The target is a DUF1499 domain-containing protein from Thermoactinomycetaceae: MSGMKRFFSGITETGEHAAETDLKTHYYRARAAEAGERLLQLPKQNPSFKLIHYDQERGEVMFEYKNALGLTHDIVVTIFSITPIRSAVDIHAAIRGRIFDFGWNRKIVRLIYAHLNQTLTTESGA

The starting binder is a nanobody, numbered here straight along its chain: QVQLQESGGGLVQAGDSLRLSCAASGRTSNIWLRGWFRQAPGKEREFVAASAYITDVADSVKGRFTISRNNAKNTVYLQMNSLKPEDTAVYYCVAVVRDSDDPDDPGNEQAYWGQGTQVTVSS

Backbone model:
């Protein structure tokens, strides 16, 4: 049944109301700029990620991810400043082209949050 | 390790059909995805079709190509109907192995590729 939910989009988004915990918005005790800086380090830790653009004013970090088949996923990580020392992070991942993502988008989300969880202090959601 | 062997390619005329086969051998129990890519000379390898617990087919061949499988023979097939000259390419079989049973999370994964079979469609 879970595979049918993903049948129509090739897109995975995190959010406050996501059914799965690992797809819920993650919160960090960090300034938005600090969270952005940690994300910029991700391609050095995992070369499957390629940094495309960082828009600090909008709090957006854009990556490409190349999966095991050599297909590209387009990724936007959005950082929201909740307080001066607290940020929320959401992720949008989409497989490029017209095939299903076969679960790779969810893996990408988990990889990004794992990187942030290892480099920042996590907090409960708002 | 998984080994893949494609067969069934050849030279045909536009409008003809071909059926490609890809037999897998070796440690095949962990294969969760089988598929086909193709590469025309001077172009990047492109997705054609894949089968896991659901199937997907590239828009450029939708309605003309069908992927199917025989799990007992560890074989995936590509039925190619209404062939066009632009379908001319080397067709590669691929299998993806992973260590997760979750269809939405491929876990650690490795892709294995066949050596390819040539399909040439003359006008």
């Amino acid at each position: 049944m879970s595979g049918m939910k993903r049948f129509f989009s090739g897109i995975t988004e995190t959010g406050e109301h996501a059914a799965e915990t690992d797809l819920k918005t993650h919160y960090y005790r960090a300034r938005a700029a600090e969270a952005g800086e940690r994300l910029l380090q991700l391609p050095k830790q995992n070369p499957s990620f390629k940094l495309i653009h960082y828009d600090q004013e909008r709090g957006e970090v854009m990556f490409e991810y190349k999966n095991a088949l050599g297909l590209t996923h387009d990724i936007v990580v959005t950082i929201f400043s909740i307080t001066p020392i607290r940020s929320a992070v959401d992720i949008h991942a989409a497989i490029r082209g017209r095939i299903f993502d076969f679960g790779w988008n969810r893996k990408i989300v988990r990889l990004i949050y794992a990187h942030l969880n290892q480099t920042l202090t996590t907090e409960s959601g708002a | 390790q998984v080994q893949l062997q494609e067969s069934g390619g050849g030279l045909v005329q536009a409008g003809d059909s071909l059926r490609l086969s890809c037999a897998a051998s070796g440690r095949t129990s962990n294969i969760w995805l089988r598929g086909w890519f193709r590469q025309a000379p001077g172009k990047e390898r492109e997705f054609v079709a894949a089968s896991a617990y659901i199937t997907d087919v590239a828009d450029s061949v939708k309605g003309r190509f069908t992927i199917s499988r025989n799990n007992a023979k560890n074989t995936v097939y590509l039925q190619m109907n209404s062939l066009k000259p632009e379908d001319t390419a080397v067709y590669y079989c691929v299998a993806v192995v992973r260590d997760s049973d979750d269809p939405d999370d491929p876990g650690n994964e490795q892709a294995y590729w066949g050596q390819g079979t040539q399909v040439t469609v003359s006008s």

Every structure and change in binding we discuss is computed by a model rather than measured.

## Mutant 1: Val94Asp

We begin at the base of the binder's CDR3 loop, where Val94 rests against target Leu69. With Val94Asp, the predicted affinity for the target falls steeply. The model cannot place this mutant reliably, so we have no new contacts to read. Presumably a carboxylate pays to shed its water and gets nothing back from a leucine. The starting design remains our template, the best so far.

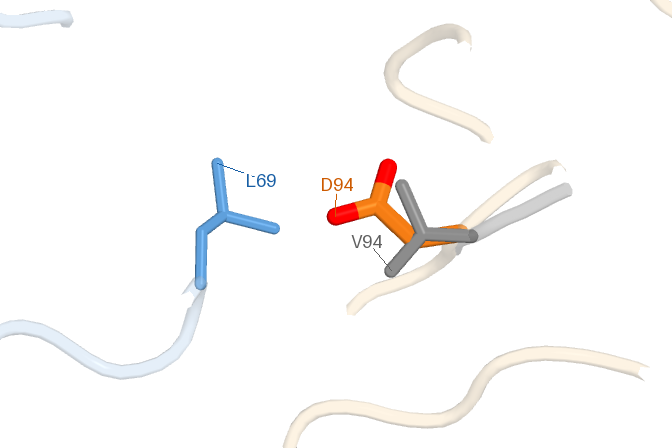
Val94Asp is laid onto the earlier pose beside target Leu69, with the old side chain gray, the new one orange and the target blue. Here and below, any dashes link polar atoms that lie close in one sampled model; some don't hold up in repeat predictions, and the text doesn't count them.

## Mutant 2: Asp59Ile

In CDR2, binder Asp59 just grazes target Arg98. According to the structural model, Asp59Ile leaves binding essentially unaffected. The isoleucine finds no lasting partner, which suggests that in this pose the position is too peripheral for its chemistry to matter much. We keep the aspartate.

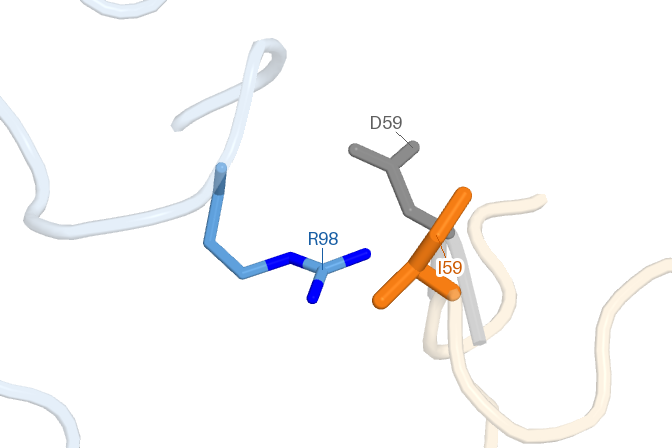
Asp59Ile is shown with target Arg98.

## Mutant 3: Glu109Arg

Binder Glu109, in CDR3, has several jobs. It lies against target Ala68 and Trp104, hydrogen-bonds to that tryptophan, and forms a salt bridge with target Lys107. Glu109Arg is predicted to weaken binding severely, and no dependable pose emerges. Reversing the charge probably turns attraction to the lysine into repulsion. The template is unchanged.

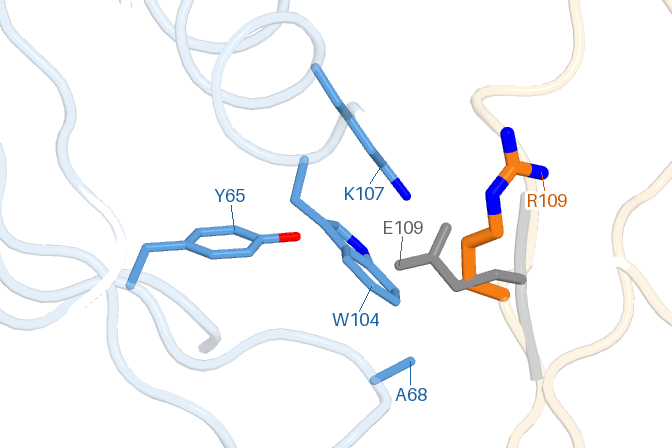
Glu109Arg is superimposed on the earlier pose, among target Tyr65, Ala68, Trp104 and Lys107.

## Mutant 4: Glu109Ile

Now the same glutamate, with its polar links to target Trp104 and Lys107, gives way to a branched hydrocarbon. Adding Glu109Ile to the binder should make binding weaker. Again the placement is uncertain, but isoleucine's side chain can supply neither link, and that is a plausible cost. Glu109 stays.

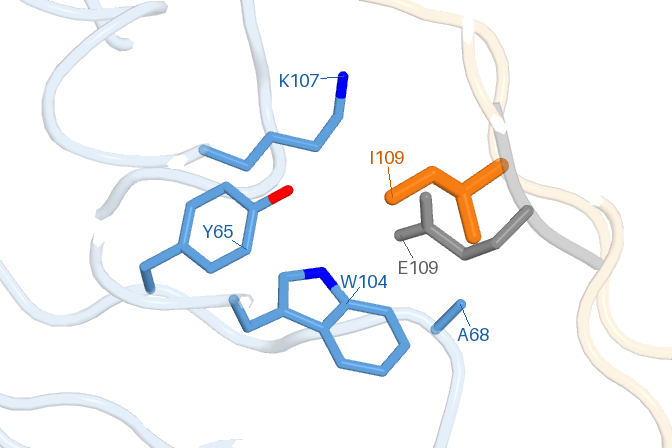
Glu109Ile appears alongside target Tyr65, Ala68, Trp104 and Lys107.

## Mutant 5: Asn108Lys

One step back along CDR3, Asn108 brushes target Lys107. With Asn108Lys, the computed affinity rises. The new lysine has no persistent contact with the target, although over in CDR2, binder Tyr53 and Ile54 gain contact with target Phe102. The effect may be indirect, since the local contacts do not explain it. This mutant becomes the template.

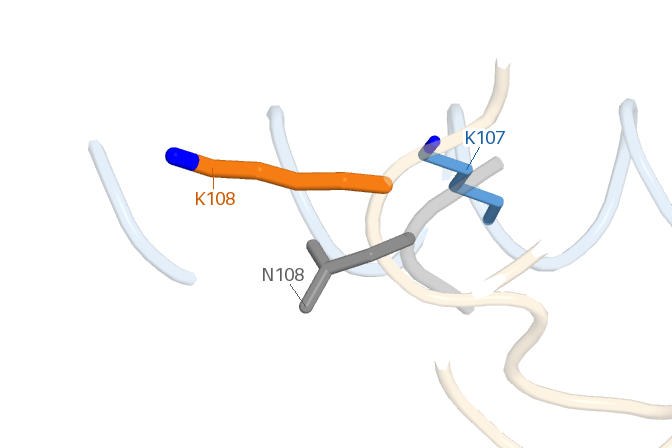
Asn108Lys is shown with target Lys107.

## Mutant 6: Asp104Trp

Binder Asp104, also in CDR3, hydrogen-bonds through its backbone to target Arg110. According to the model, Asp104Trp decreases binding. The new ring lies against target Arg110 and Ala114, but that hydrogen bond is gone. Farther away, binder Phe47 and Asp56 engage target Arg98, while Phe47 leaves target Ile99, and Tyr53's packing and Asp56's hydrogen bond with target Phe100 disappear. The added surface apparently fails to repay those losses, and we retain Asp104.

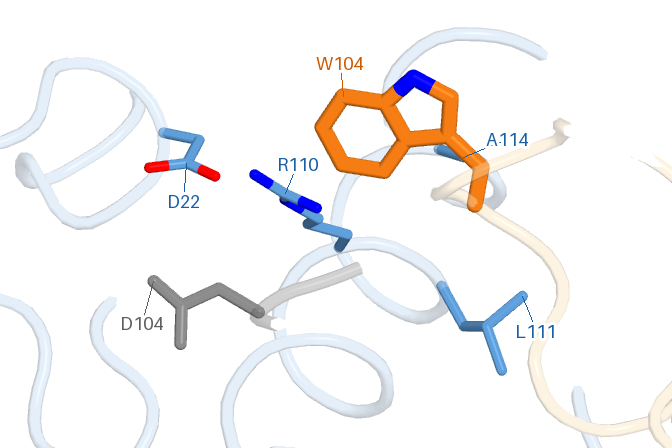
Asp104Trp is drawn with target Asp22, Arg110, Leu111 and Ala114, the old binder laid onto the new pose.

## Mutant 7: Asp56Trp

In the template's CDR2, Asp56 touches target Phe100 and Phe102 and hydrogen-bonds to the backbone of Phe100. Asp56Trp improves predicted binding. The tryptophan spreads across target Phe8, Ile99 and Phe100 and hydrogen-bonds to the backbone of target Arg98, although binder Leu33 and Glu109 lose their packing against target Trp104. An indole likely suits this spot because it covers a hydrophobic patch while still offering a polar group to the main chain. We carry Trp56 forward with Lys108.

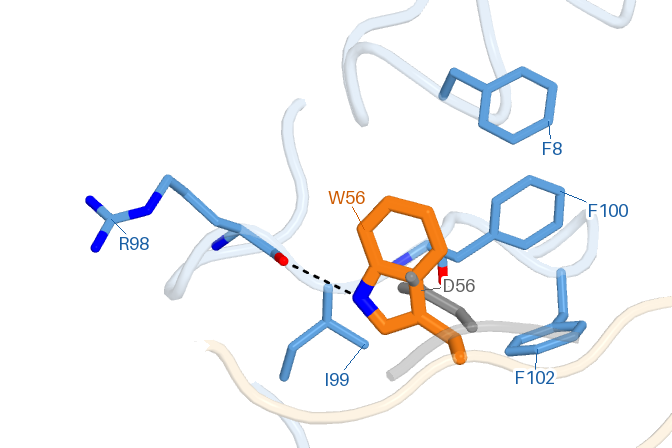
Asp56Trp is shown among target Phe8, Arg98, Ile99, Phe100 and Phe102.

## Mutant 8: Glu109Leu

In this template, binder Glu109 still touches target Ala68, hydrogen-bonds to Trp104 and pairs with Lys107. Introducing Glu109Leu should make binding weaker. The leucine meets target Trp104 and the pose shifts, bringing binder Val96 onto that same ring, Pro106 onto target Leu111, and Asp104 into a salt bridge with target Arg110. Even together, these seem not to make up for the missing carboxylate, so the template stands.

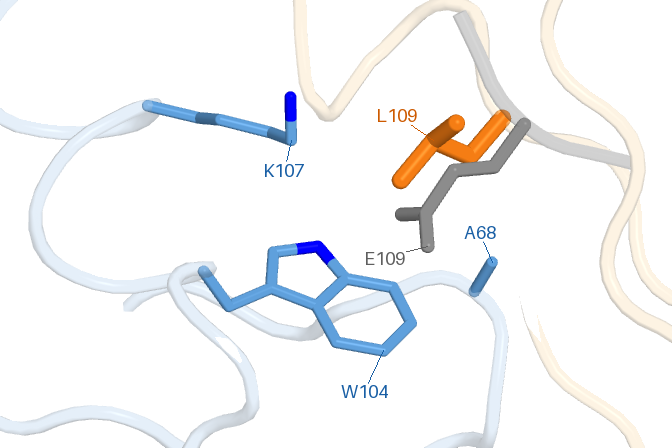
Glu109Leu appears with target Ala68, Trp104 and Lys107.

## Mutant 9: Glu109Phe

Next, an aromatic ring takes that glutamate's place beside target Ala68, Trp104 and Lys107. With Glu109Phe, the modelled affinity drops sharply. The ring contacts Trp104 and Lys107 without the polar bonds, and the binder moves. Its Ala111 reaches target Ala68 and its Phe47 swaps target Ile99 for Phe102, but Ala52 and Tyr53 come off target Phe102 and Phe100, respectively. Extra bulk probably compounds the loss of charge by unsettling CDR2. We leave this mutation behind.

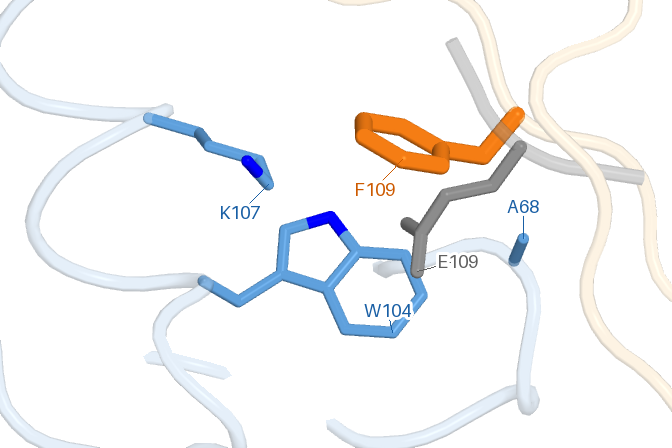
Glu109Phe is drawn with target Ala68, Trp104 and Lys107.

## Mutant 10: Glu109Asp

Here we shorten by one carbon the binder side chain that bonds to target Trp104 and Lys107. According to the structural model, Glu109Asp increases binding. Yet the aspartate only skims target Ala68 and Trp104, with neither the hydrogen bond nor the salt bridge.

The pose shifts so that binder Leu33 regains target Trp104 and Asp59 settles against target Arg98. Meanwhile Ile54 leaves target Phe102, and the binder's own Arg98 comes near target Lys107, a like charge. Perhaps the shorter acid allows better seating while keeping negative charge in a positive neighbourhood. Asp109 joins the template.

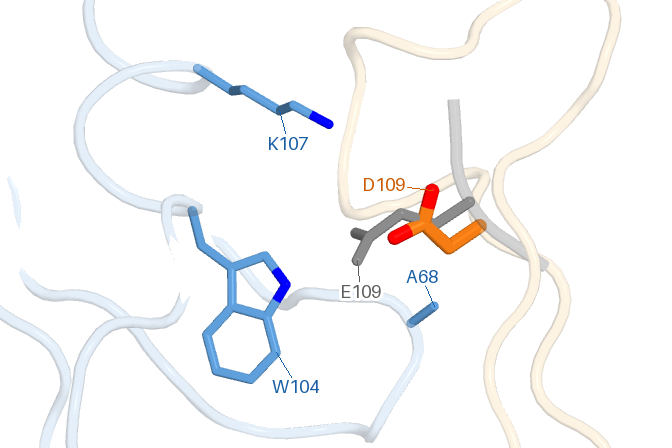
Glu109Asp is shown with target Ala68, Trp104 and Lys107.

## Mutant 11: Ile54Arg

Back in CDR2, binder Ile54 now leans on target Phe100. Ile54Arg greatly weakens predicted binding. The arginine makes no stable contact. Binder Phe47 picks up target Phe100 and Phe102, but Leu33, Phe37 and Ala52 lose target Trp104, Leu71 and Phe102, respectively. A long, charged side chain seems a poor substitute for compact hydrophobic packing, with effects across the interface. We keep Ile54.

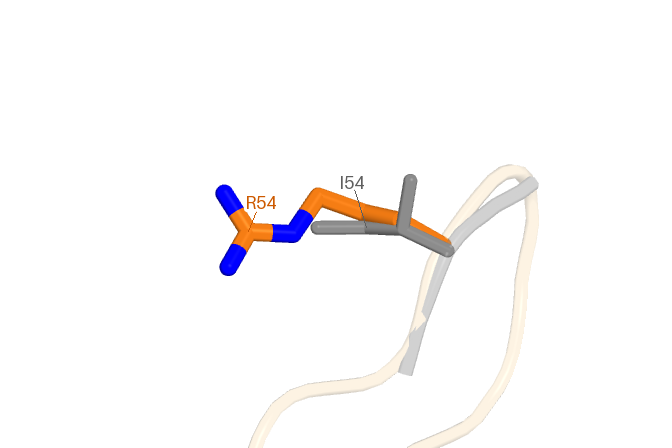
Ile54Arg is shown with the old binder laid onto the new pose and no target residue near enough to draw.

## Mutant 12: Trp32Ile

In CDR1, binder Trp32 spans two target rings, Phe102 and Trp104. Putting Trp32Ile into the binder is expected to loosen binding. Isoleucine holds neither ring, and binder Pro106 also loses target Tyr65. Being hydrophobic is apparently insufficient here without the reach and broad face of tryptophan, which stays in the template.

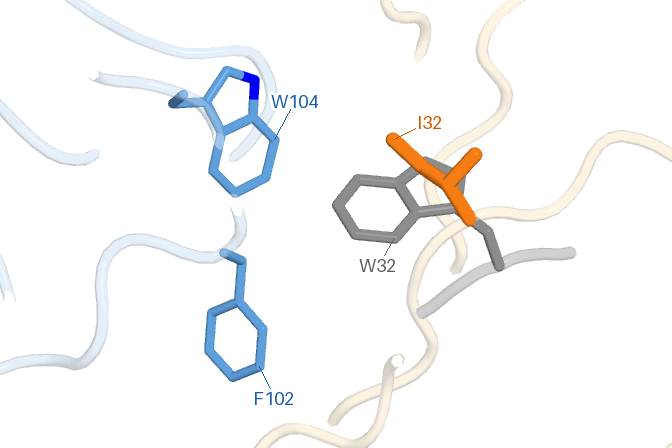
Trp32Ile appears with target Phe102 and Trp104.

## Mutant 13: Asp109Ser

Binder Asp109 makes only glancing contact with target Ala68 and Trp104, and now becomes a small, neutral, polar residue. With Asp109Ser, the predicted affinity falls a long way. Serine grazes the same pair, while binder Trp56 loses target Phe8 and Asp59 loses its packing on target Arg98. Binder Arg98 also moves away from target Lys107, but any relief does not rescue the design. This suggests the acid matters more than its sparse contacts imply. We keep it.

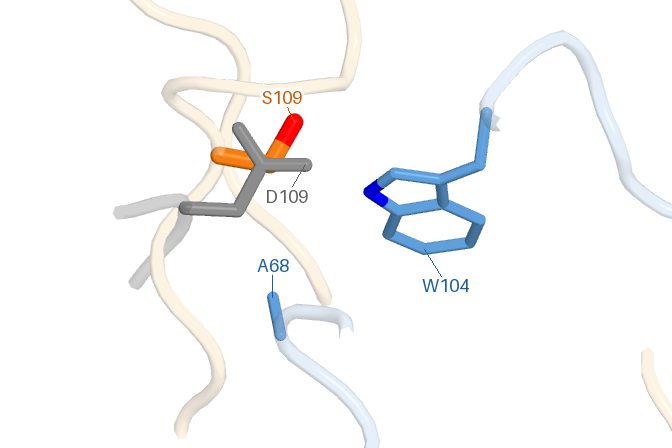
Asp109Ser is drawn with target Ala68 and Trp104.

## Mutant 14: Asp109Thr

Threonine brings a hydroxyl and a methyl group to the aspartate's spot at the edge of target Ala68 and Trp104. In the model, Asp109Thr decreases binding dramatically. Those light contacts persist and binder Val96 gains target Trp104, but CDR3 loses hydrogen bonds from Pro103's backbone to target Lys107 and from Asp105 to target Asn46 and Tyr65. The aspartate may help hold the loop in position, and it remains in the template.

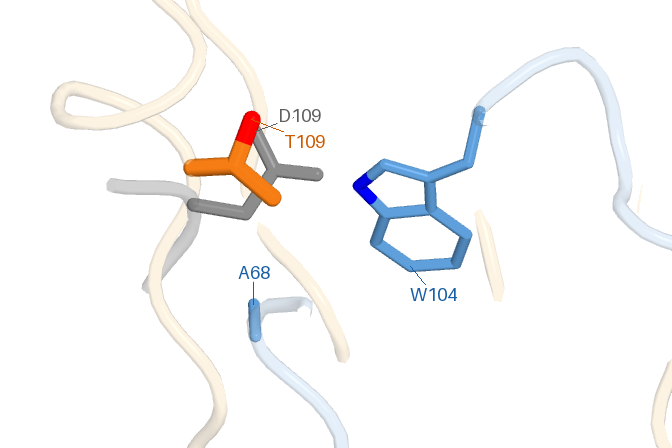
Asp109Thr is shown beside target Ala68 and Trp104.

## Mutant 15: Leu33Phe

Binder Leu33, in CDR1, sits against target Phe102 and Trp104. Leu33Phe weakens computed binding. The phenylalanine keeps both partners and adds target Leu69, while binder Asp109 gains a hydrogen bond to target Trp104 and Ala111 meets target Ala68. However, binder Asp105 loses its bonds to target Asn46 and Tyr65, and Asp59 no longer rests on target Arg98. The larger ring may gain local contact at the expense of the overall fit. Leu33 stays.

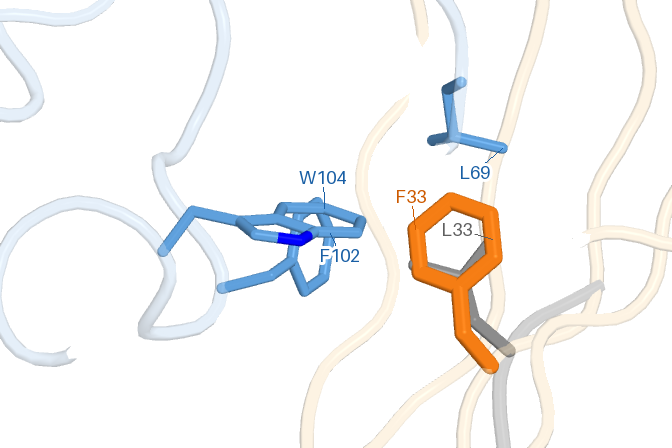
Leu33Phe appears among target Leu69, Phe102 and Trp104.

## Mutant 16: Ile54Trp

We return to binder Ile54 and its partner, target Phe100, this time with a large aromatic replacement. Adding Ile54Trp should make binding much weaker. The tryptophan contacts target Phe7 instead, and its CDR2 neighbours suffer: Tyr53 leaves target Phe100, while Trp56's hydrogen bond and Asp59's packing with target Arg98 both vanish. Taken with the arginine result, this suggests the position suits a hydrophobic residue of modest size. The template keeps isoleucine.

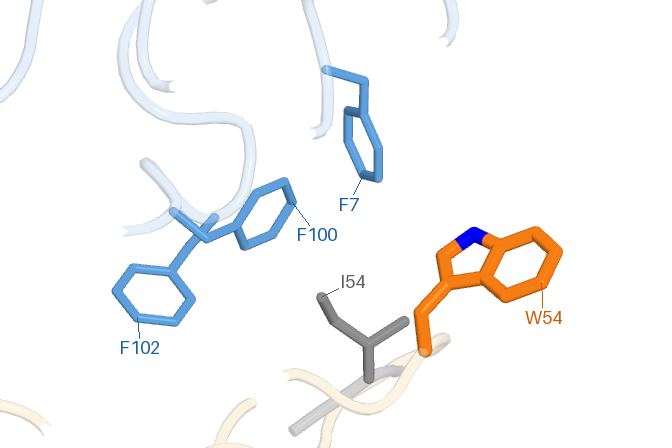
Ile54Trp is drawn with target Phe7, Phe100 and Phe102.

## Mutant 17: Asp109Ala

Now binder Asp109, lightly touching target Ala68 and Trp104, is trimmed to a methyl group. With Asp109Ala, the expected affinity plunges. Alanine skims the same residues and binder Val96 gains target Trp104. But Asp59's packing on target Arg98 goes, as do the hydrogen bonds from Pro103 to target Lys107 and Asp105 to target Tyr65. Every non-acidic residue tried here fares worse than its template, which points to charge rather than small size alone. We retain Asp109.

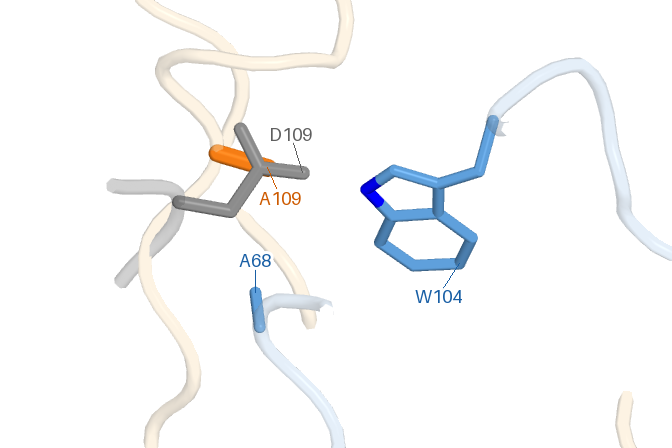
Asp109Ala is shown with target Ala68 and Trp104.

## Mutant 18: Tyr53Gly

Binder Tyr53, in CDR2, lies against target Phe100 and Phe102. According to the structural model, Tyr53Gly reduces binding. Glycine has no sustained contact with the target, and binder Asp59 loses its packing on target Arg98. Removing the ring probably costs aromatic contact and may also make the loop floppier. Tyr53 stays.

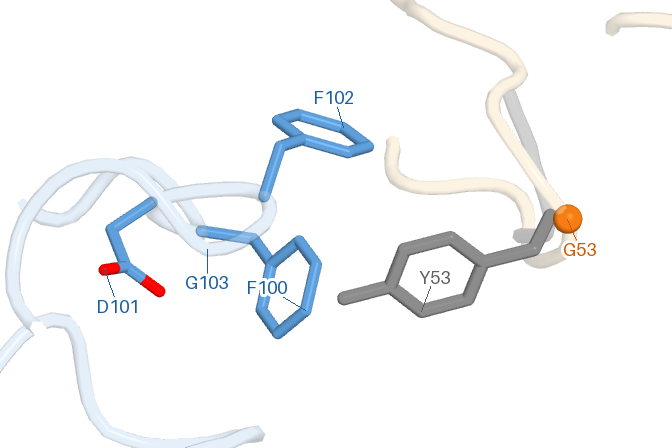
Tyr53Gly appears with target Phe100, Asp101, Phe102 and Gly103.

## The design and its interface

Our best design overall is Asp56Trp+Asn108Lys+Glu109Asp. It is predicted to bind far better than the starting nanobody, and the model is confident about its interface.

Here is its sequence: QVQLQESGGGLVQAGDSLRLSCAASGRTSNIWLRGWFRQAPGKEREFVAASAYITWVADSVKGRFTISRNNAKNTVYLQMNSLKPEDTAVYYCVAVVRDSDDPDDPGKDQAYWGQGTQVTVSS

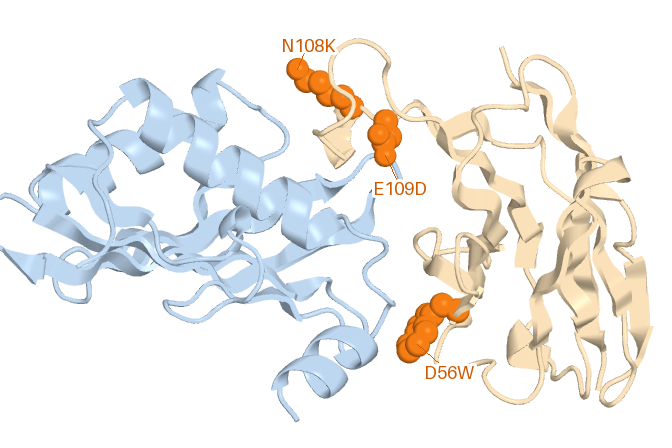
The whole complex shows the target in pale blue and the binder in pale orange, with the side chains of Asp56Trp+Asn108Lys+Glu109Asp as orange spheres.

So what does this target want? The predictions favor hydrophobic cover over its stretch from Ile99 to Trp104. On the binder, that means broad aromatic side chains at 32, 53 and 56, with Trp56 also reaching target Phe8 and the backbone of target Arg98. Beside them, the mid-sized Leu33 and Ile54 are preferred to the larger replacements tried. Target Leu69 anchors another nonpolar patch, met by binder Phe37, Val94, Val96 and Trp113, although of these only Val94 is tested.

In CDR3, the predictions favor an acid at 109, preferably aspartate, and lysine over asparagine at 108, though neither preference is obvious from direct contacts. They also appear to reward keeping the loop's hydrogen bonds to target Asn46, Tyr65 and Lys107. What they advise against is putting charge into the hydrophobic contacts at binder positions 54 and 94, removing the rings at 32 and 53, giving up the acid at 109, and adding bulk at 33, 54 or 104, where new local contacts come with losses elsewhere.